A methionine on one of the target's helices lay at the centre of the site, surrounded by three phenylalanines of an 87-residue minibinder. The target was a bacterial YCII-related domain-containing protein. All structures and outcomes described here were predicted by computer, and binding was never measured.

Target sequence: MRIMGLLKADKHSEAGAPPSMEMMQRMGTFVEEITKAGVMLSTDGLTPTSKGKRVRLSDGKVTVTDGPFTESKELIASYALFQVKTMDEAVKWTTRFLEVLGEGECELRPLFEASDFSPEETKR

Starting binder sequence: SNYYELVGFFASVYDLNRLFKRTDSLAEKRRLAEEAFRLFEDFVRWLKRIDGPDSDYSVTSETLSERAVVITLDHGDEKFRFYFRSD

Co-folded model of the target and the binder:
Amino acid sequence: MRIMGLLKADKHSEAGAPPSMEMMQRMGTFVEEITKAGVMLSTDGLTPTSKGKRVRLSDGKVTVTDGPFTESKELIASYALFQVKTMDEAVKWTTRFLEVLGEGECELRPLFEASDFSPEETKR
Amino acid sequence: SNYYELVGFFASVYDLNRLFKRTDSLAEKRRLAEEAFRLFEDFVRWLKRIDGPDSDYSVTSETLSERAVVITLDHGDEKFRFYFRSD
């Protein structure tokens, strides 16, 4: 099953102390391990919402709004697409990632698969 | 915050390494390693903004072979090495 991992933007994040070389080594080791396991299909970081735009179509009218989006509760810092057998596997990998960072919150959402469109899934 | 910059840095470096391992083009391998080195340079500039302009962060690149490059980030007596390798 494919699962999207969404690392939440943390408004309590600060430009504090730089990451230690130990943290960098642990992150490098983690990235290597998850890659060798064939679990991480794709990942990237997103820039702050101050560099973003929203595009809305409503009543046939397009509105474009510049960031930052301080009113939004579901801002995203980064994403990862996982290939795993179970949600528990994705939870375990995500837990290790957050332990390397020392803090944070990830939301894990399964992607639709071809089996999700089976005629049997349309029964009440 | 160092949370976003740290995650973004590793995500980008991993993606370049994946591409480096997949291409058979030596010219493309060299281009990807050069791009990775620029990411490390940007990361060092970010570290210096946090820790101060006189901090002793530095980054170097060494070609080990036509199919292998190592990028080393130094801080004090500590080193972080990242291998771009397909041999």

That methionine, target M24, met binder F10, F43 and F80. The binder's first helix ran across the site, its second helix lay against target P18 and P19, and its second and third strands covered target M21. Each candidate was made from the best design so far, called the parent, and compared with it.

The first candidate carried Y14L in the binder's first helix, where the tyrosine had touched target V31. It ranked far better and became the parent. The leucine nestled among target V31, I34, M40 and T43, and the binder shifted, bringing its Y4 against target T47 and P48 and its F9 against target M24. Leucine probably suited this mostly nonpolar pocket better than a long, hydroxyl-tipped aromatic side chain.

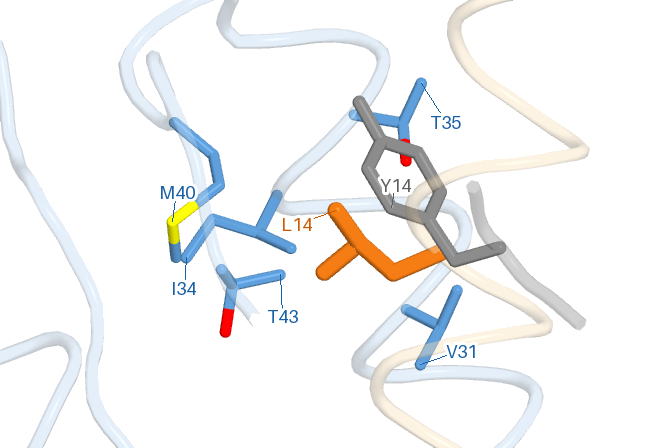
Y14L beside target V31, I34, M40 and T43, with the old side chain in gray, the new one in orange and target residues in blue. In every panel, a dashed line is a polar contact in that particular model; the discussion ignores those that don't recur across predictions.

In the second helix, F43I replaced a ring that rested on target M24. The result ranked far worse, and the change was dropped. Isoleucine made no lasting contact with the target, and binder Y4 and V7 also lost contacts. A shorter, β-branched side chain apparently could not reach the methionine.

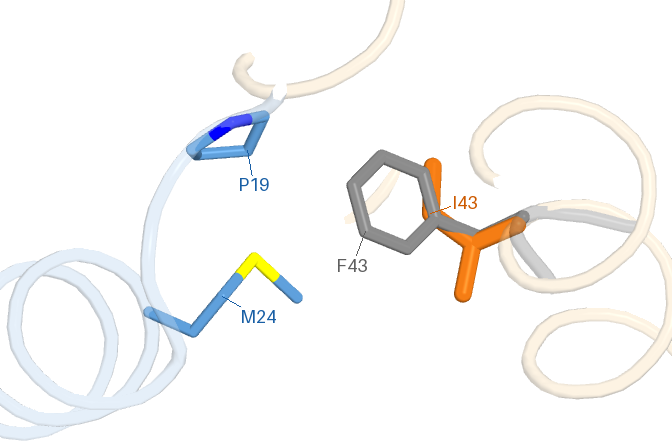
F43I with target P19 and M24.

Y3F removed the hydroxyl from a first-helix tyrosine lying against target L7, A9, D10, A77 and L101. This candidate ranked worse than the parent. Phenylalanine kept all those neighbours except L101, suggesting that the hydroxyl added useful reach or helped to position the ring.

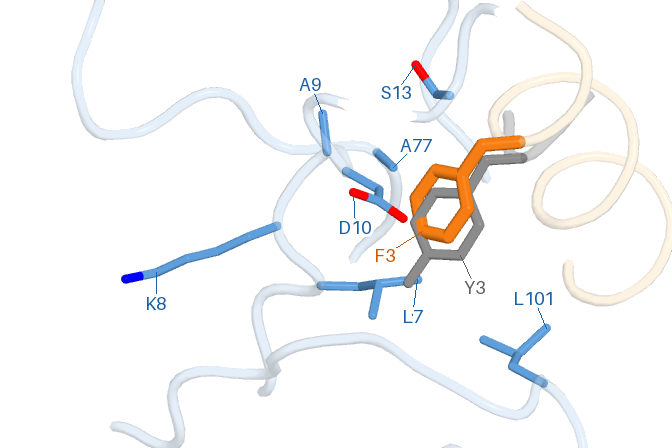
Y3F among target L7, A9, D10, A77 and L101.

The next candidate combined L14V and F43M, altering the leucine among target V31, I34, M40 and T43 and the ring on target M24. It ranked worse, so the parent stood. Valine reached only V31 in that pocket, whereas the new methionine still met target M24. An underfilled pocket was a plausible cause, although neither change was tested alone.

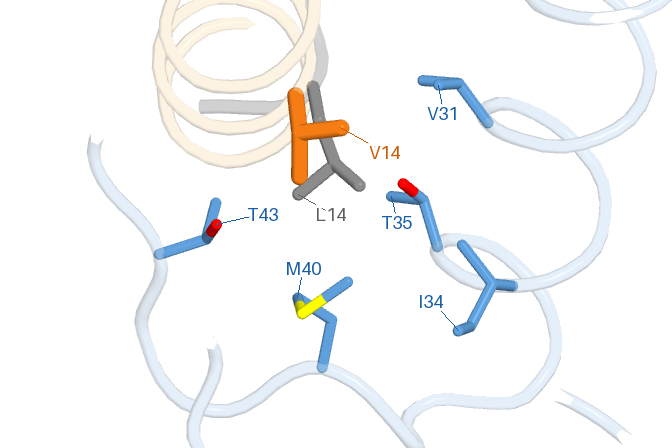
L14V with target V31, I34, M40 and T43.

On the third strand, Y83R replaced a tyrosine that only grazed target E32. The ranking was essentially unchanged, and the tyrosine stayed. Arginine also remained at the fringe of that glutamate and formed no salt bridge, despite its opposite charge.

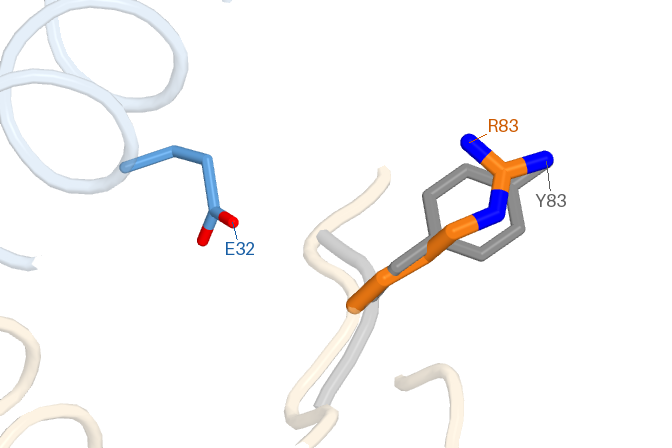
Y83R near target E32.

R18V exchanged a first-helix arginine that had made marginal contact with target T35, M40 and L41. The candidate ranked better and took over as parent. Valine merely brushed target T35 and M40, while farther away binder Y3 gained a hydrogen bond to the backbone of target K8. The local contacts did not explain the gain, though removing a long, unpaired charged side chain may have helped.

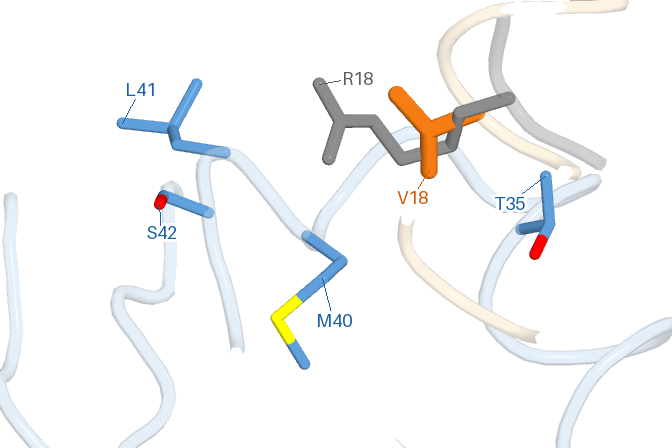
R18V near target T35, M40 and L41.

At the start of the first helix, N2H replaced an asparagine touching target G16. It ranked level with the parent and was not kept. Histidine contacted target A15 and G16 and formed hydrogen bonds with the backbone of target S13 and G16. Binder Y3 lost its bond to target K8, which may have offset these additions.

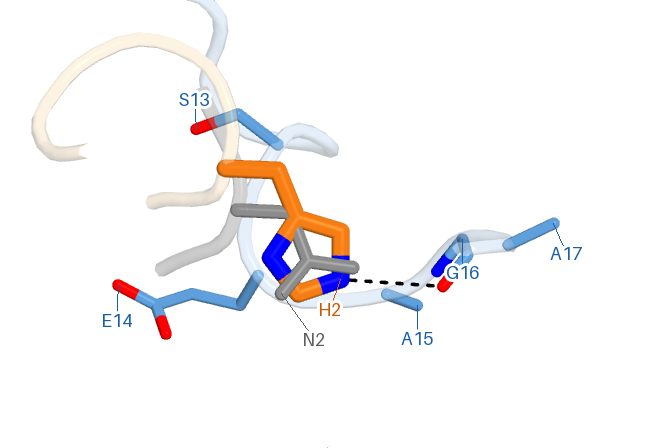
N2H alongside target S13, A15 and G16.

F10T and L14V were made together in the first helix. The phenylalanine had lain against target M24 and M27, and the leucine against target V31, I34, M40 and T43. The pair ranked far worse and was discarded. Threonine met target M27 and F97 but not M24, valine missed target I34, and binder N17 and K21 lost their polar links to the target. Shrinking two central hydrophobic side chains probably loosened the fit, though the share of each was unknown.

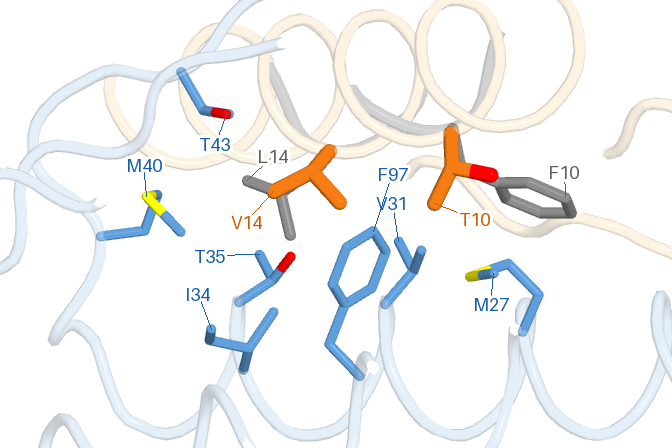
F10T and L14V with target M27, V31, I34, M40, T43 and F97.

N17L removed a first-helix asparagine that was hydrogen-bonded to target E32 and T35. The ranking hardly moved, and the parent was retained. Leucine leaned on target T35 without those bonds, and the salt bridge from binder K21 to target E32 disappeared. New contacts made by binder F10 and F82 may have compensated.

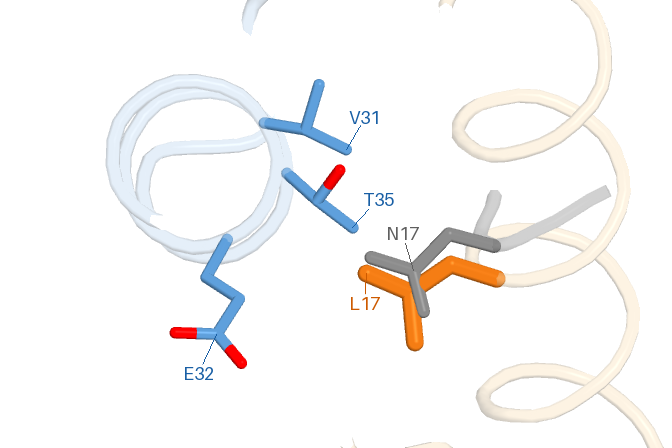
N17L with target V31, E32 and T35.

E78D shortened a third-strand glutamate lying beside target M21. This candidate ranked about the same and was set aside. Aspartate preserved both the charge and the contact, so the extra length seemed unnecessary.

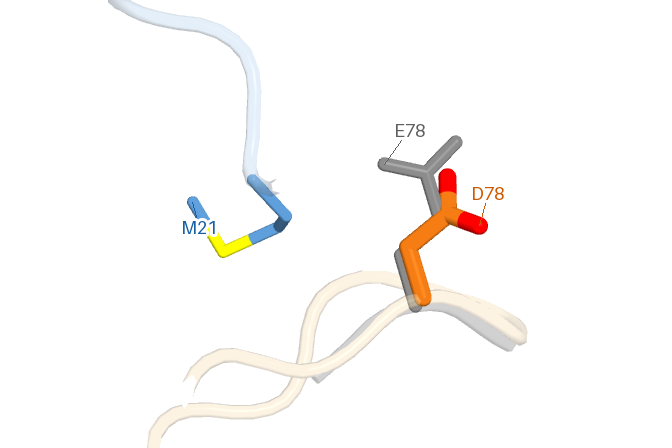
E78D beside target M21.

F43Y added a hydroxyl to the second-helix ring that touched target M24. It ranked neither better nor worse, and phenylalanine remained. Tyrosine held the contact with the methionine that isoleucine had lost, consistent with a need for reach at this position.

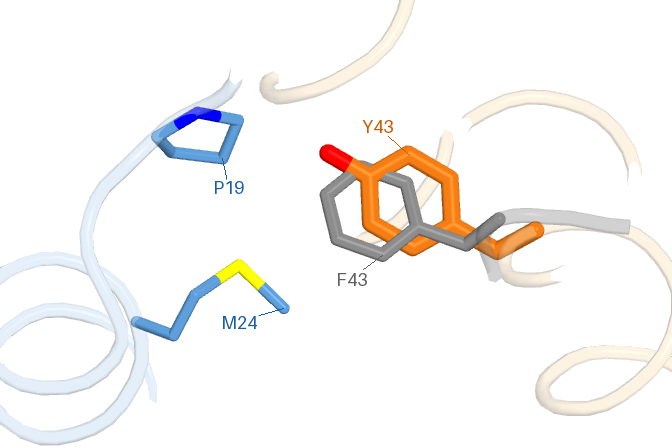
F43Y with target P19 and M24.

Toward the end of the first helix, K21Y replaced a lysine that formed a salt bridge with target E32 and touched target T35. The change ranked better and was carried forward. Tyrosine lay along target T35 and K36, while binder V7 picked up target A77 and binder F10 picked up target M23 and L101. A broad ring on the helix surface, together with these adjustments, seemed to outweigh the lost salt bridge.

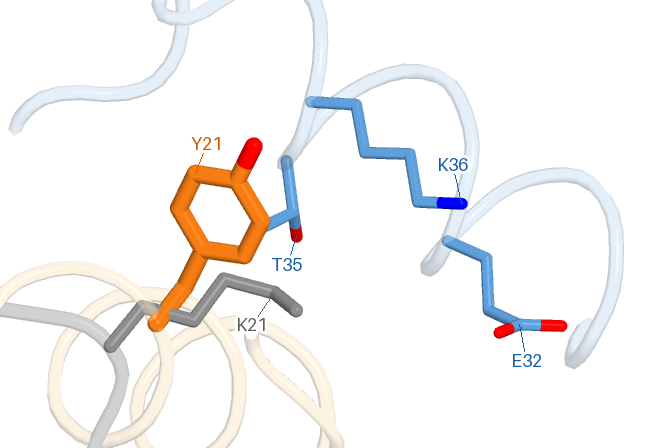
K21Y with target E32, T35 and K36.

L73P put a proline into the second strand, where leucine had contacted target M21. The candidate ranked on a par with the parent and was not adopted. Proline only skimmed that methionine, and binder F82 gained target M24 while losing V31. Although proline often disrupts strands, the predictions showed no clear cost here.

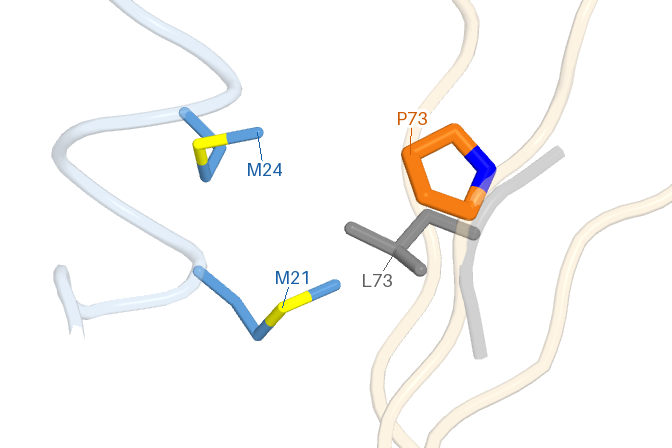
L73P near target M21 and M24.

Another candidate paired D15R in the first helix with F80A in the third strand. The aspartate had touched target T43, and the phenylalanine target M24, Q25 and G28. Together the changes ranked better, and both entered the parent. Arginine kept the T43 contact and added a salt bridge with target D44. Alanine still met target M24 and Q25, binder L73 and F82 closed onto M24, and binder R81 gained a backbone hydrogen bond to Q25. Better charge pairing, a closer approach of the strand, or both could have been responsible.

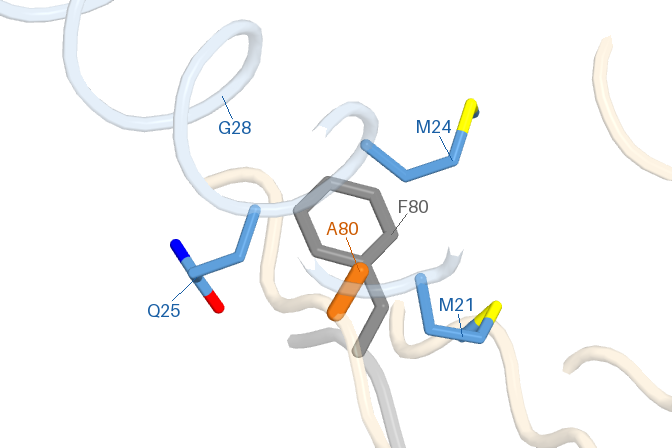
F80A with target M21, M24, Q25 and G28.

R81L altered the third-strand residue whose backbone was bonded to target Q25. No real difference in rank followed, and arginine was kept. Leucine made the same hydrogen bond, as expected for an interaction that used the main chain.

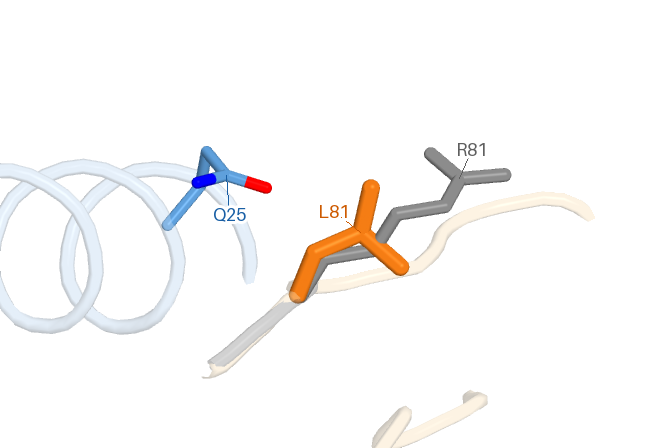
R81L beside target Q25.

N17M replaced the first-helix asparagine, which in this parent touched target V31 and was hydrogen-bonded to target T35. It ranked much like the parent and was left out. Methionine spread across target V31, E32 and T35 without the bond. As with leucine at this position, nonpolar contact appeared able to stand in for hydrogen bonding.

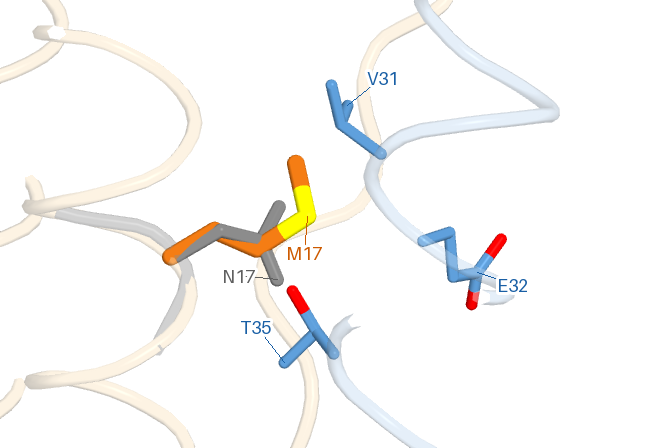
N17M with target V31, E32 and T35.

F10M and R22E came together in the first helix. The phenylalanine had sat among target M23, M24, M27 and L101, and the arginine had bonded to the backbone of target M40 and L41. The combination ranked about the same, and neither change was retained. Methionine reached target M27, F30, F97 and V100, while glutamate was left barely within reach of target M40. The new hydrophobic contacts may have balanced the lost bonds, but the separate effects were unresolved.

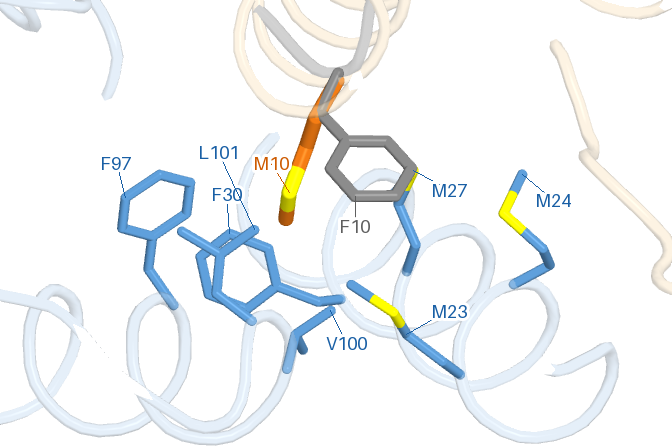
F10M among target M23, M24, M27, F30, F97, V100 and L101.

L73R introduced a charge on the second strand, where leucine now touched target M21 and M24. The ranking held steady, as did the parent. Arginine kept only the M24 contact, and the binder's second helix gained contacts with target P18 and P19. Taken with the proline result, this suggested a permissive position.

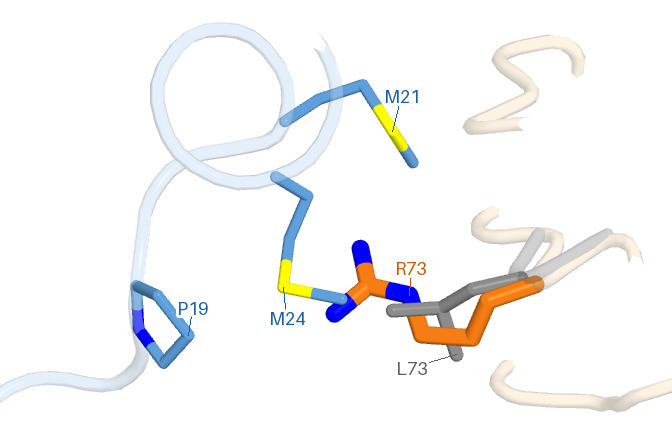
L73R with target P19, M21 and M24.

T63E changed a first-strand threonine that had no consistent contact with the target. The candidate ranked alongside the parent and was not taken up. Glutamate likewise stayed clear of the target, which probably accounted for the lack of effect.

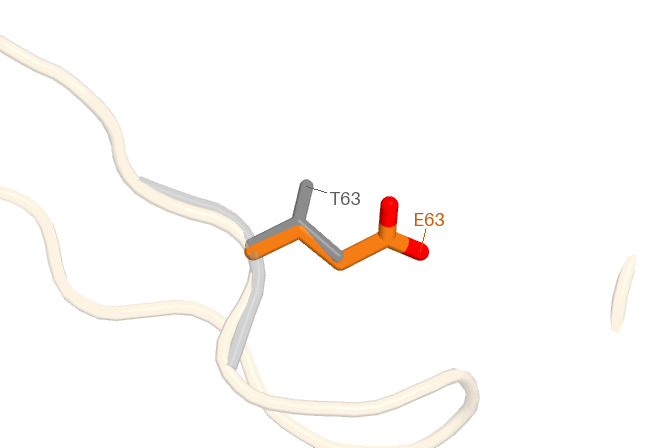
T63E, with no target residue near enough to be drawn.

The best design overall carried Y14L, D15R, R18V, K21Y and F80A. It ranked far better than the start, and its interface was predicted with confidence.

Final binder sequence: SNYYELVGFFASVLRLNVLFYRTDSLAEKRRLAEEAFRLFEDFVRWLKRIDGPDSDYSVTSETLSERAVVITLDHGDEKARFYFRSD

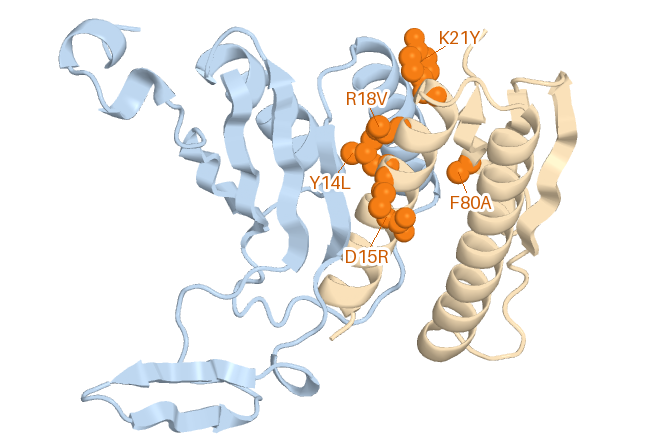
The final complex, with the target in pale blue, the binder in pale orange and side chains that differ from the start as orange spheres.

The predictions favored a binder whose first helix laid well-sized hydrophobic side chains along the target. Leucine did best at binder position 14, in the pocket formed by target V31, I34, M40 and T43. Tyrosine was preferred at position 3, near target K8, A9 and A77, and at position 21, over target T35 and K36. Position 43 needed to reach target M24, as phenylalanine and tyrosine both did, and valine was favored over arginine at position 18. Paired changes gave more tentative support for a large hydrophobic residue at position 10, arginine at position 15 opposite target D44, and a small residue at position 80.

Binder positions 2, 17, 63, 73, 78, 81 and 83 tolerated the replacements tried without benefiting from them. The predictions argued against tyrosine at position 14, isoleucine at position 43 and removal of the hydroxyl at position 3. Valine at position 14 and threonine at position 10 appeared only in pairs that ranked worse, so short, β-branched side chains at the hydrophobic centre of this interface also seemed best avoided.